The target was an addiction module toxin of the RelE/StbE family, with this sequence: MKTSGNKTYTIKFLKNVIEKEIPALPAKIKLMVQEAIKKRLTVDPFNLGKPLCHSFRGQYRIRVSNYRIIYIINHSERKVLITAVGYRKNIYKHRRLHN

The starting binder was a 126-residue nanobody, with this sequence: QVQLQESGGGLVQAGGSLRLSCAASGRTFIIKVMGWYRQAPGKEREFVATITRGGSTNYADSVKGRFTISRDNAKNTVYLQMNSLKPEDTAVYYCAATRNRYSPWFLASEDAMNYWGQGTQVTVSS

Backbone model:
């Protein structure tokens, strides 16, 4: 990396995500999600994610197969809060405010 | 539904040793991983070591080679043998457990843990 001043982001999880949503994933997807969070969201959550709009404004997502990881970035504290993990068709229904 | 109780903390001179114990009670059959975390004054709680039910271990770089985590499944008890203690090891040590299997990197986050003990103080004098 050319910019030596950049630091990695600390990952935090909403309780429901770490206790329910990630454990409920199929085994292969659970591994891929863990690796995606570790390798992508710790390094460049802003550029690697797609910003969401409407009621999800201020949040981002990345894709892992047909699953999505939704998160918020706190740039000043260098923290990423994982707010949801789930299948693409279902994850936005829980929010009811997207689309 | 799972309770964790630490013991074995205390005051020790630099270079000395302590052995921490953590006894689990309640619905212990759901526990997949147990471990130790520590919090020094004014700092965030940090990962120390984990051990799976099958015996696989993982350690923070700062303690590797000096600390050993072990488990007695029959007693639902986990131990942390701490050797060559340094003043920077001074902290409250917390036992923790989770019912979920995660990669070692994920387990380094305290968010991965479902159950926590009350903590035991370890003080290492110079």

The site comprised a helical region of the target, including Ile18, Ile22, Pro23, Lys30, Gln34, Ile37 and Lys38, and a neighbouring strand carrying Ile11, Lys12 and Phe13. The nanobody engaged it through its third complementarity-determining region (CDR3), where all the edits fell. At the start, the binder's Tyr102, Trp105 and Phe106 lay against largely nonpolar surfaces, while its Arg101, Ser103 and Asp111 made polar contacts. Residues are numbered sequentially along each chain, not by an antibody scheme. All structures and binding outcomes here were computed predictions, and none was measured experimentally.

## Design 1: Asp111Gly

Asp111Gly decreased predicted affinity relative to the starting design. The aspartate had formed a salt bridge with the target's Lys12, and it had both rested against Phe13 and hydrogen-bonded to that residue's backbone. Glycine has no side chain to do any of this, and it also makes a loop more flexible. The variant could not be placed reliably on the target, so the loss of an anchor on the strand is an inference. Asp111 was retained.

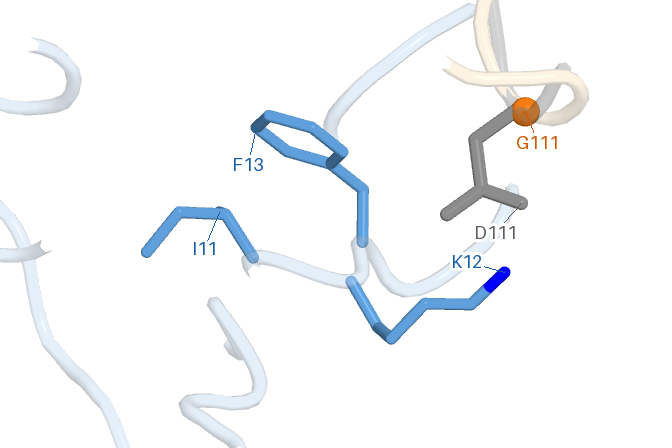
Asp111Gly is overlaid on the earlier design's pose, with the old side chain in gray, the new residue in orange and the target's Ile11, Lys12 and Phe13 in blue. Dashes in these pictures mark polar contacts in a single prediction; some don't hold up in repeat predictions, and the text doesn't count them.

## Design 2: Arg99Lys

Arg99Lys left predicted affinity essentially unchanged. The arginine had only grazed the target's Glu19, and the lysine made no persistent contact with the target. Elsewhere, the binder's Phe106 lost its contact with the target's Ile22. Exchanging two positive side chains at the margin of the interface appeared to matter little, and the starting design remained the best so far.

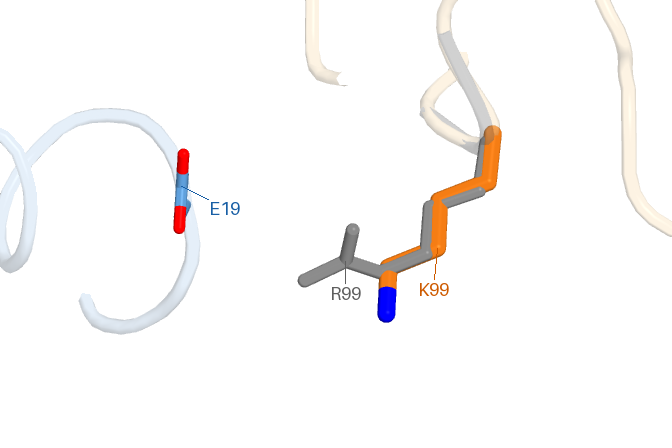
Arg99Lys is shown with the target's Glu19.

## Design 3: Tyr102Arg

Tyr102Arg was predicted to diminish binding greatly. The tyrosine ring had lain among the target's Ile18, Ile22, Pro23 and Lys30, with a hydrogen bond to the backbone of Ile18. No dependable binding arrangement emerged for the arginine variant. A flexible, positive side chain was probably a poor substitute for a ring on a nonpolar patch bordered by a lysine, and the edit was discarded.

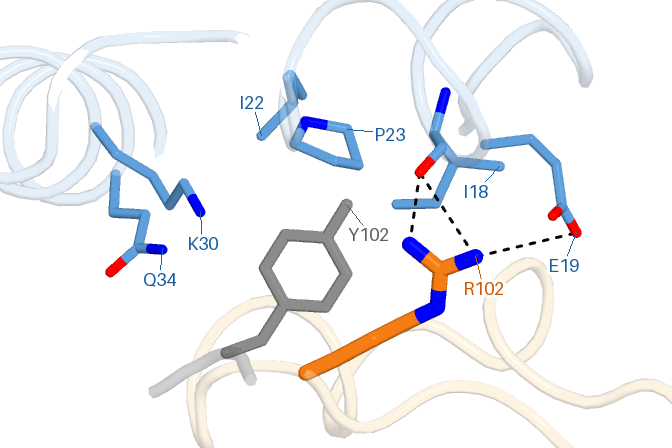
Tyr102Arg is shown among the target's Ile18, Glu19, Ile22, Pro23, Lys30 and Gln34.

## Design 4: Ser103Thr

With Ser103Thr, predicted affinity increased greatly. The serine had hydrogen-bonded to the target's Gln34 through both its backbone and its side chain. Threonine preserved these bonds and also packed against Gln34, although the binder's Tyr102 lost contact with the target's Ile22. The added methyl group probably improved the fit while leaving the hydroxyl available, and branching near the backbone may have steadied the loop. This became the best design so far.

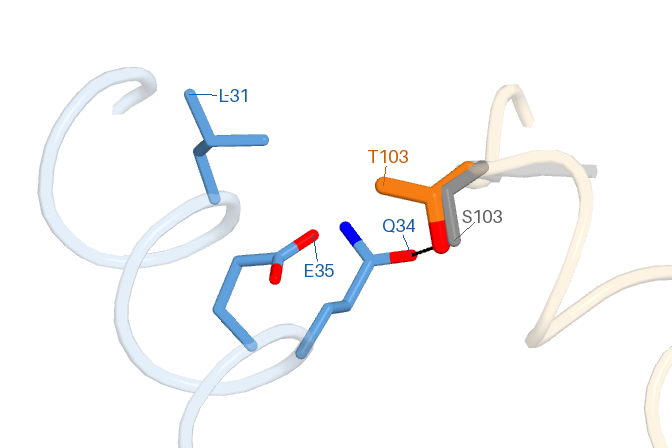
Ser103Thr is shown beside the target's Leu31, Gln34 and Glu35.

## Design 5: Trp105Tyr

Trp105Tyr, made on the design carrying Thr103, was far inferior by the score. Tryptophan had spanned the target's Ile11, Ile37, Lys38 and Thr42, reaching from strand to helix, whereas tyrosine touched only Lys38. The binder's Tyr102 gained contact with the target's Pro23, but its Phe106 parted from Ile22. The smaller, more polar ring apparently could not cover the same surface as the indole, so Trp105 stayed.

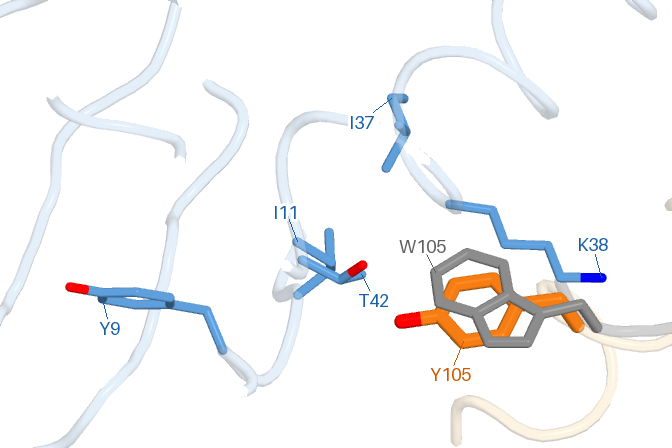
Trp105Tyr is shown with the target's Tyr9, Ile11, Ile37, Lys38 and Thr42.

## Design 6: Phe106Trp

Phe106Trp caused a large decrease in predicted affinity. Both rings contacted the same target residues, Phe13, Ile18, Ile22, Gln34 and Ile37, so the local contacts did not explain the result. The losses lay elsewhere: the binder's Arg101 lost its backbone hydrogen bond to the target's Lys30, and its Glu110 lost a salt bridge with Lys12. The bulkier ring may have displaced the loop on either side. The edit was dropped.

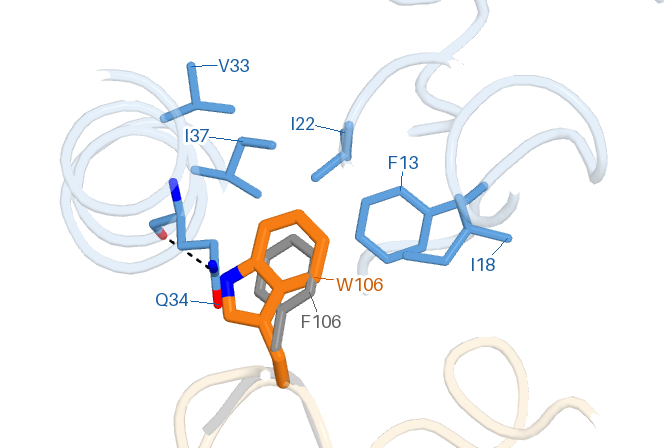
Phe106Trp is shown against the target's Phe13, Ile18, Ile22, Val33, Gln34 and Ile37.

## Design 7: Trp105Val

Trp105Val was inferior by the score to the best design so far. Like tyrosine, valine kept only the target's Lys38 from the surface that tryptophan had covered, suggesting that nonpolar character could not replace reach.

Other contacts also shifted. The binder's Asn100 separated from the target's Pro23, and its Arg101 and Tyr102 lost their contacts with Lys30. Its Ser109 gained a hydrogen bond to the backbone of the target's Ile11, while its framework residue Glu44 formed a salt bridge with the target's Lys79 but approached the like-charged Glu77. Trp105 was again retained.

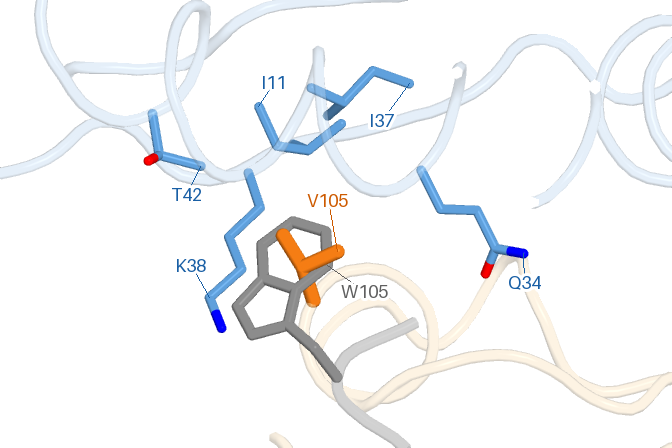
Trp105Val is shown with the target's Ile11, Gln34, Ile37, Lys38 and Thr42.

## Design 8: Thr103Leu

Thr103Leu was predicted to diminish binding. Leucine touched more of the target helix, at Leu31, Gln34 and Glu35, and kept the backbone hydrogen bond to Gln34, but it could not make the side-chain bond. The binder's Arg101 also lost its bond to the target's Lys30, its Trp105 exchanged contact with Thr42 for Gln34, and its Phe106 left Ile22. Taken with the serine result, this suggested that the position favored a compact side chain offering both a hydroxyl and some packing. Thr103 was kept.

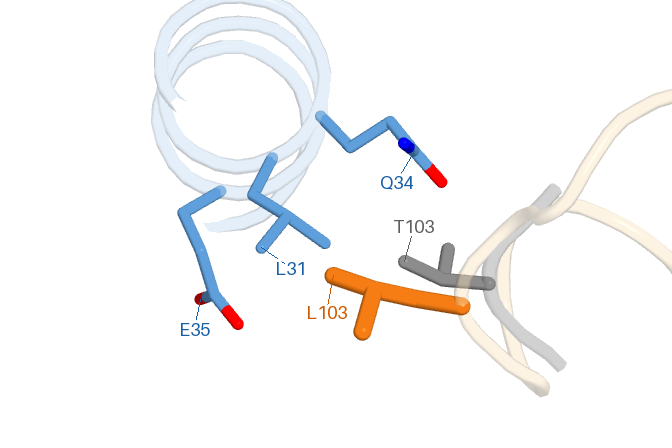
Thr103Leu is shown beside the target's Leu31, Gln34 and Glu35.

## Design 9: Tyr102Phe

Tyr102Phe increased predicted affinity. In the best design so far, the tyrosine had contacted the target's Ile18, Lys30 and Gln34 and hydrogen-bonded to the Ile18 backbone. Phenylalanine gave up that bond, kept the packing and added Pro23. A hydroxyl must shed water to enter an interface, and here its bond may not have repaid that cost, or may have held the ring in a less favorable position. Phe102 was carried forward with Thr103.

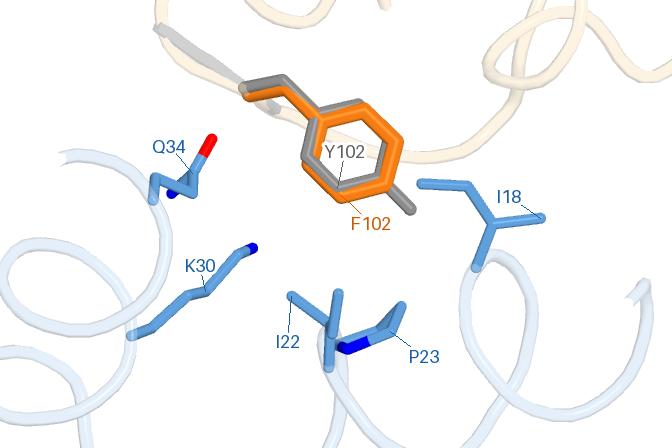
Tyr102Phe is shown among the target's Ile18, Ile22, Pro23, Lys30 and Gln34.

## Design 10: Phe102Gln

After Phe102Gln, predicted affinity decreased. Glutamine restored the hydrogen bond to the backbone of the target's Ile18 but lost all of the ring's packing. The binder's Arg101 and Thr103 lost their backbone bonds to the target, and its Trp105 lost Ile11. New contacts formed, from the binder's Asn100 to the Glu19 backbone, Trp105 to Gln34 and Ser109 to Phe13, but evidently did not compensate. Ring packing seemed more valuable here than the hydrogen bond, and Phe102 stayed.

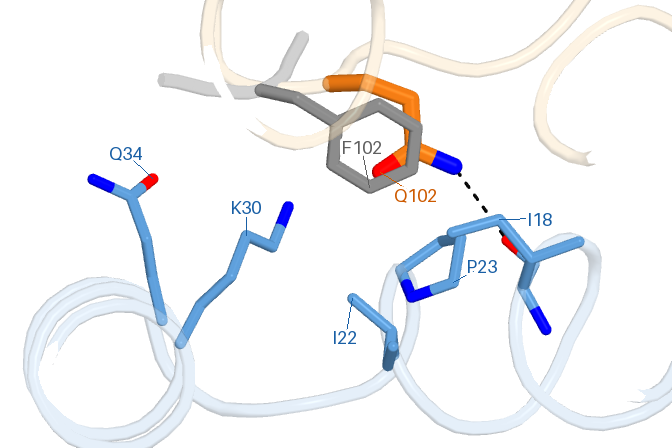
Phe102Gln is shown with the target's Ile18, Ile22, Pro23, Lys30 and Gln34.

## Design 11: Arg101Thr

Arg101Thr was comparable by the score to the best design so far. Both residues hydrogen-bonded to the target's Lys30 through their own backbone, which probably explains why the length and charge of the side chain made so little difference. The edit was not adopted.

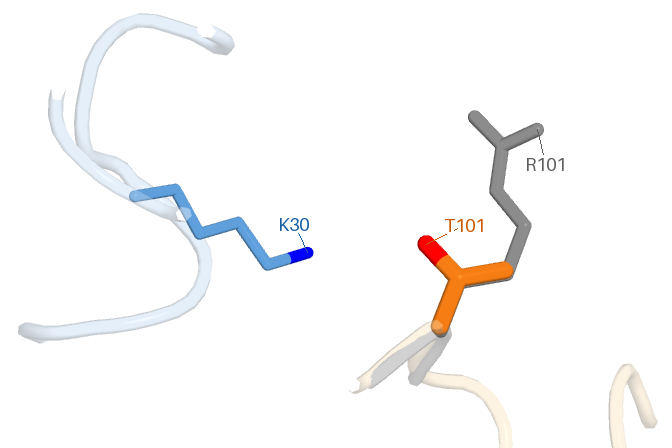
Arg101Thr is shown next to the target's Lys30.

## Design 12: Phe106Trp

Phe106Trp, now tested alongside Phe102, was again predicted to diminish binding greatly. Tryptophan kept all of phenylalanine's partners and added the target's Lys30 and Val33, while the binder's Trp105 gained Gln34. However, the binder's Phe102 lost its packing against Lys30 and Gln34, and its Arg101 again lost the bond to Lys30. The larger ring appeared to gain contacts at its neighbours' expense, and it was rejected.

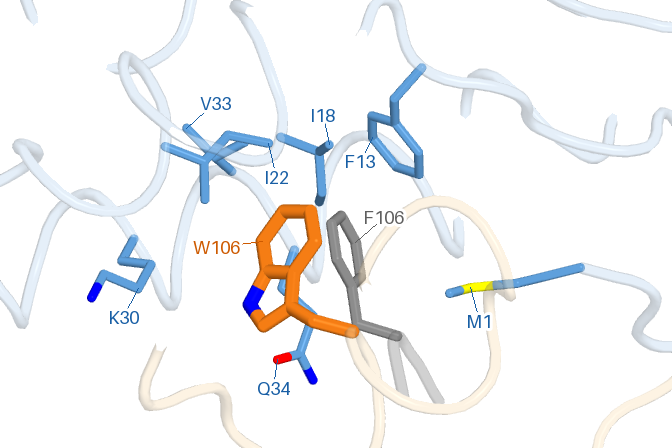
Phe106Trp is shown with target residues including Phe13, Ile18, Ile22, Lys30, Val33 and Gln34.

## Design 13: Ser109Asn

Ser109Asn was predicted to boost binding. Serine had only brushed the target's Ile11 and Phe13, whereas asparagine formed a hydrogen bond to the backbone of Ile11. Its longer amide side chain probably reached the strand more readily, adding an attachment near those of the binder's Glu110 and Asp111. Asn109 joined Phe102 and Thr103 in the best design so far.

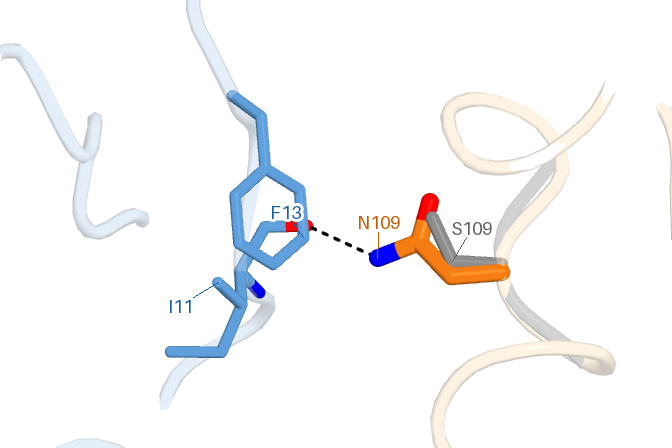
Ser109Asn is shown beside the target's Ile11 and Phe13.

## Design 14: Phe106Val

Phe106Val made no appreciable difference to predicted affinity. Valine kept contact with the target's Gln34 but lost Phe13, Ile18, Ile22 and Ile37, a loss that sits oddly with the neutral outcome. Neighbours may have partly compensated, since the binder's Phe102 now reached Ile22 and its Asn109 reached Phe13. The position seemed to tolerate a smaller side chain better than a larger one. With no gain from the edit, Phe106 remained.

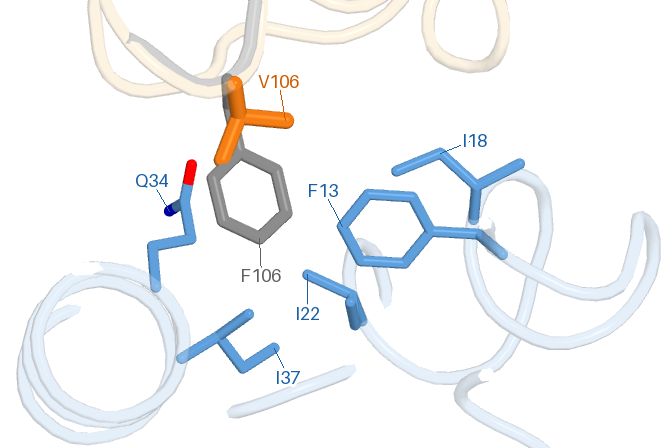
Phe106Val is shown against the target's Phe13, Ile18, Ile22, Gln34 and Ile37.

## Design 15: Arg101Ser

With Arg101Ser, predicted affinity stayed about the same. Serine preserved the backbone hydrogen bond to the target's Lys30, as threonine had, supporting the inference that this position contributed mainly through its main chain. Arg101 was left in place.

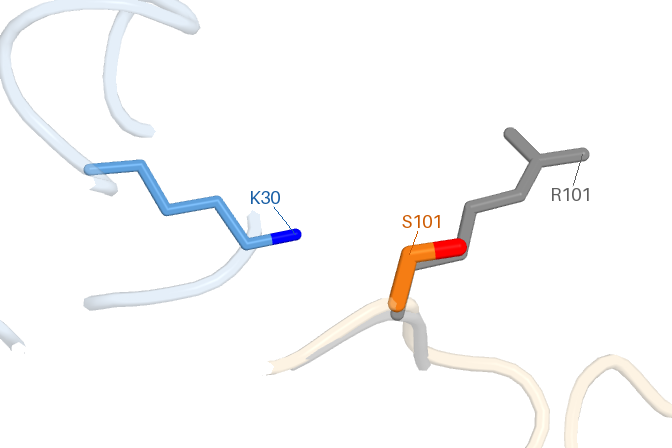
Arg101Ser is shown next to the target's Lys30.

## Design 16: Asp111Asn

Asp111Asn was far inferior by the score. Although similar in shape to aspartate, the neutral asparagine lost the salt bridge with the target's Lys12 and both interactions with Phe13, leaving only a marginal contact with Ile18. The binder's Glu110 also lost its salt bridge with Lys12, and its Arg101 and Phe102 lost their contacts with the target's Lys30. Together with the glycine result, this suggested that the carboxylate helped to position the whole loop. Asp111 was retained.

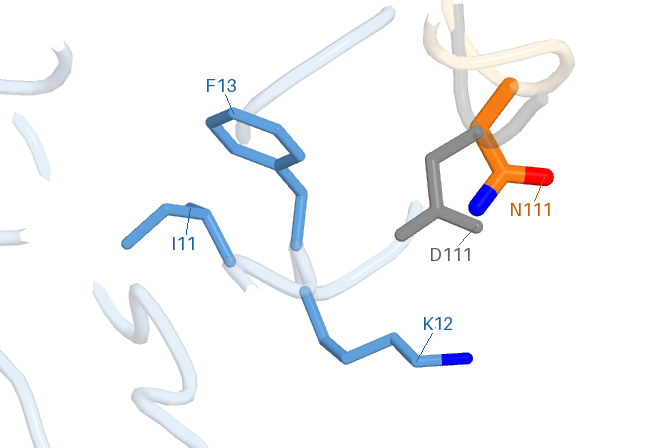
Asp111Asn is shown with the target's Ile11, Lys12 and Phe13.

## The final design and what the predictions favored

The best design overall carried Tyr102Phe + Ser103Thr + Ser109Asn. It was far superior by the score to the starting design, and its interface was predicted with confidence.

Its sequence was: QVQLQESGGGLVQAGGSLRLSCAASGRTFIIKVMGWYRQAPGKEREFVATITRGGSTNYADSVKGRFTISRDNAKNTVYLQMNSLKPEDTAVYYCAATRNRFTPWFLANEDAMNYWGQGTQVTVSS

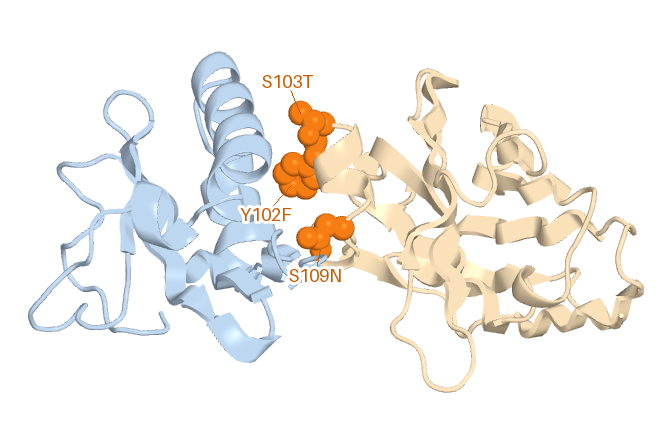
The final complex is shown with the target in pale blue, the binder in pale orange and the side chains changed by Tyr102Phe + Ser103Thr + Ser109Asn as orange spheres.

The predictions favored a CDR3 that combined nonpolar packing on the target's helices with polar attachments to its strand. Binder position 102 did best with a plain phenyl ring against the target's Ile18, Pro23, Lys30 and Gln34. Position 103 favored threonine, which both bonded to and packed against Gln34, and position 105 favored tryptophan, broad enough to span strand and helix. Position 106 accepted phenylalanine or valine. Along the strand, the favored binder residues were an asparagine at 109, bonding to the Ile11 backbone, and an aspartate at 111, which engaged Phe13 and shared Lys12 with the binder's Glu110. Positions 99 and 101 were insensitive to the substitutions tried.

The predictions disfavored removing the negative charge at 111, shrinking the side chain at 105, enlarging 106 to tryptophan, placing leucine at 103, and replacing the ring at 102 with a flexible polar or charged side chain. Extra contacts at an edited residue did not raise predicted affinity when they came with the loss of hydrogen bonds elsewhere in the loop.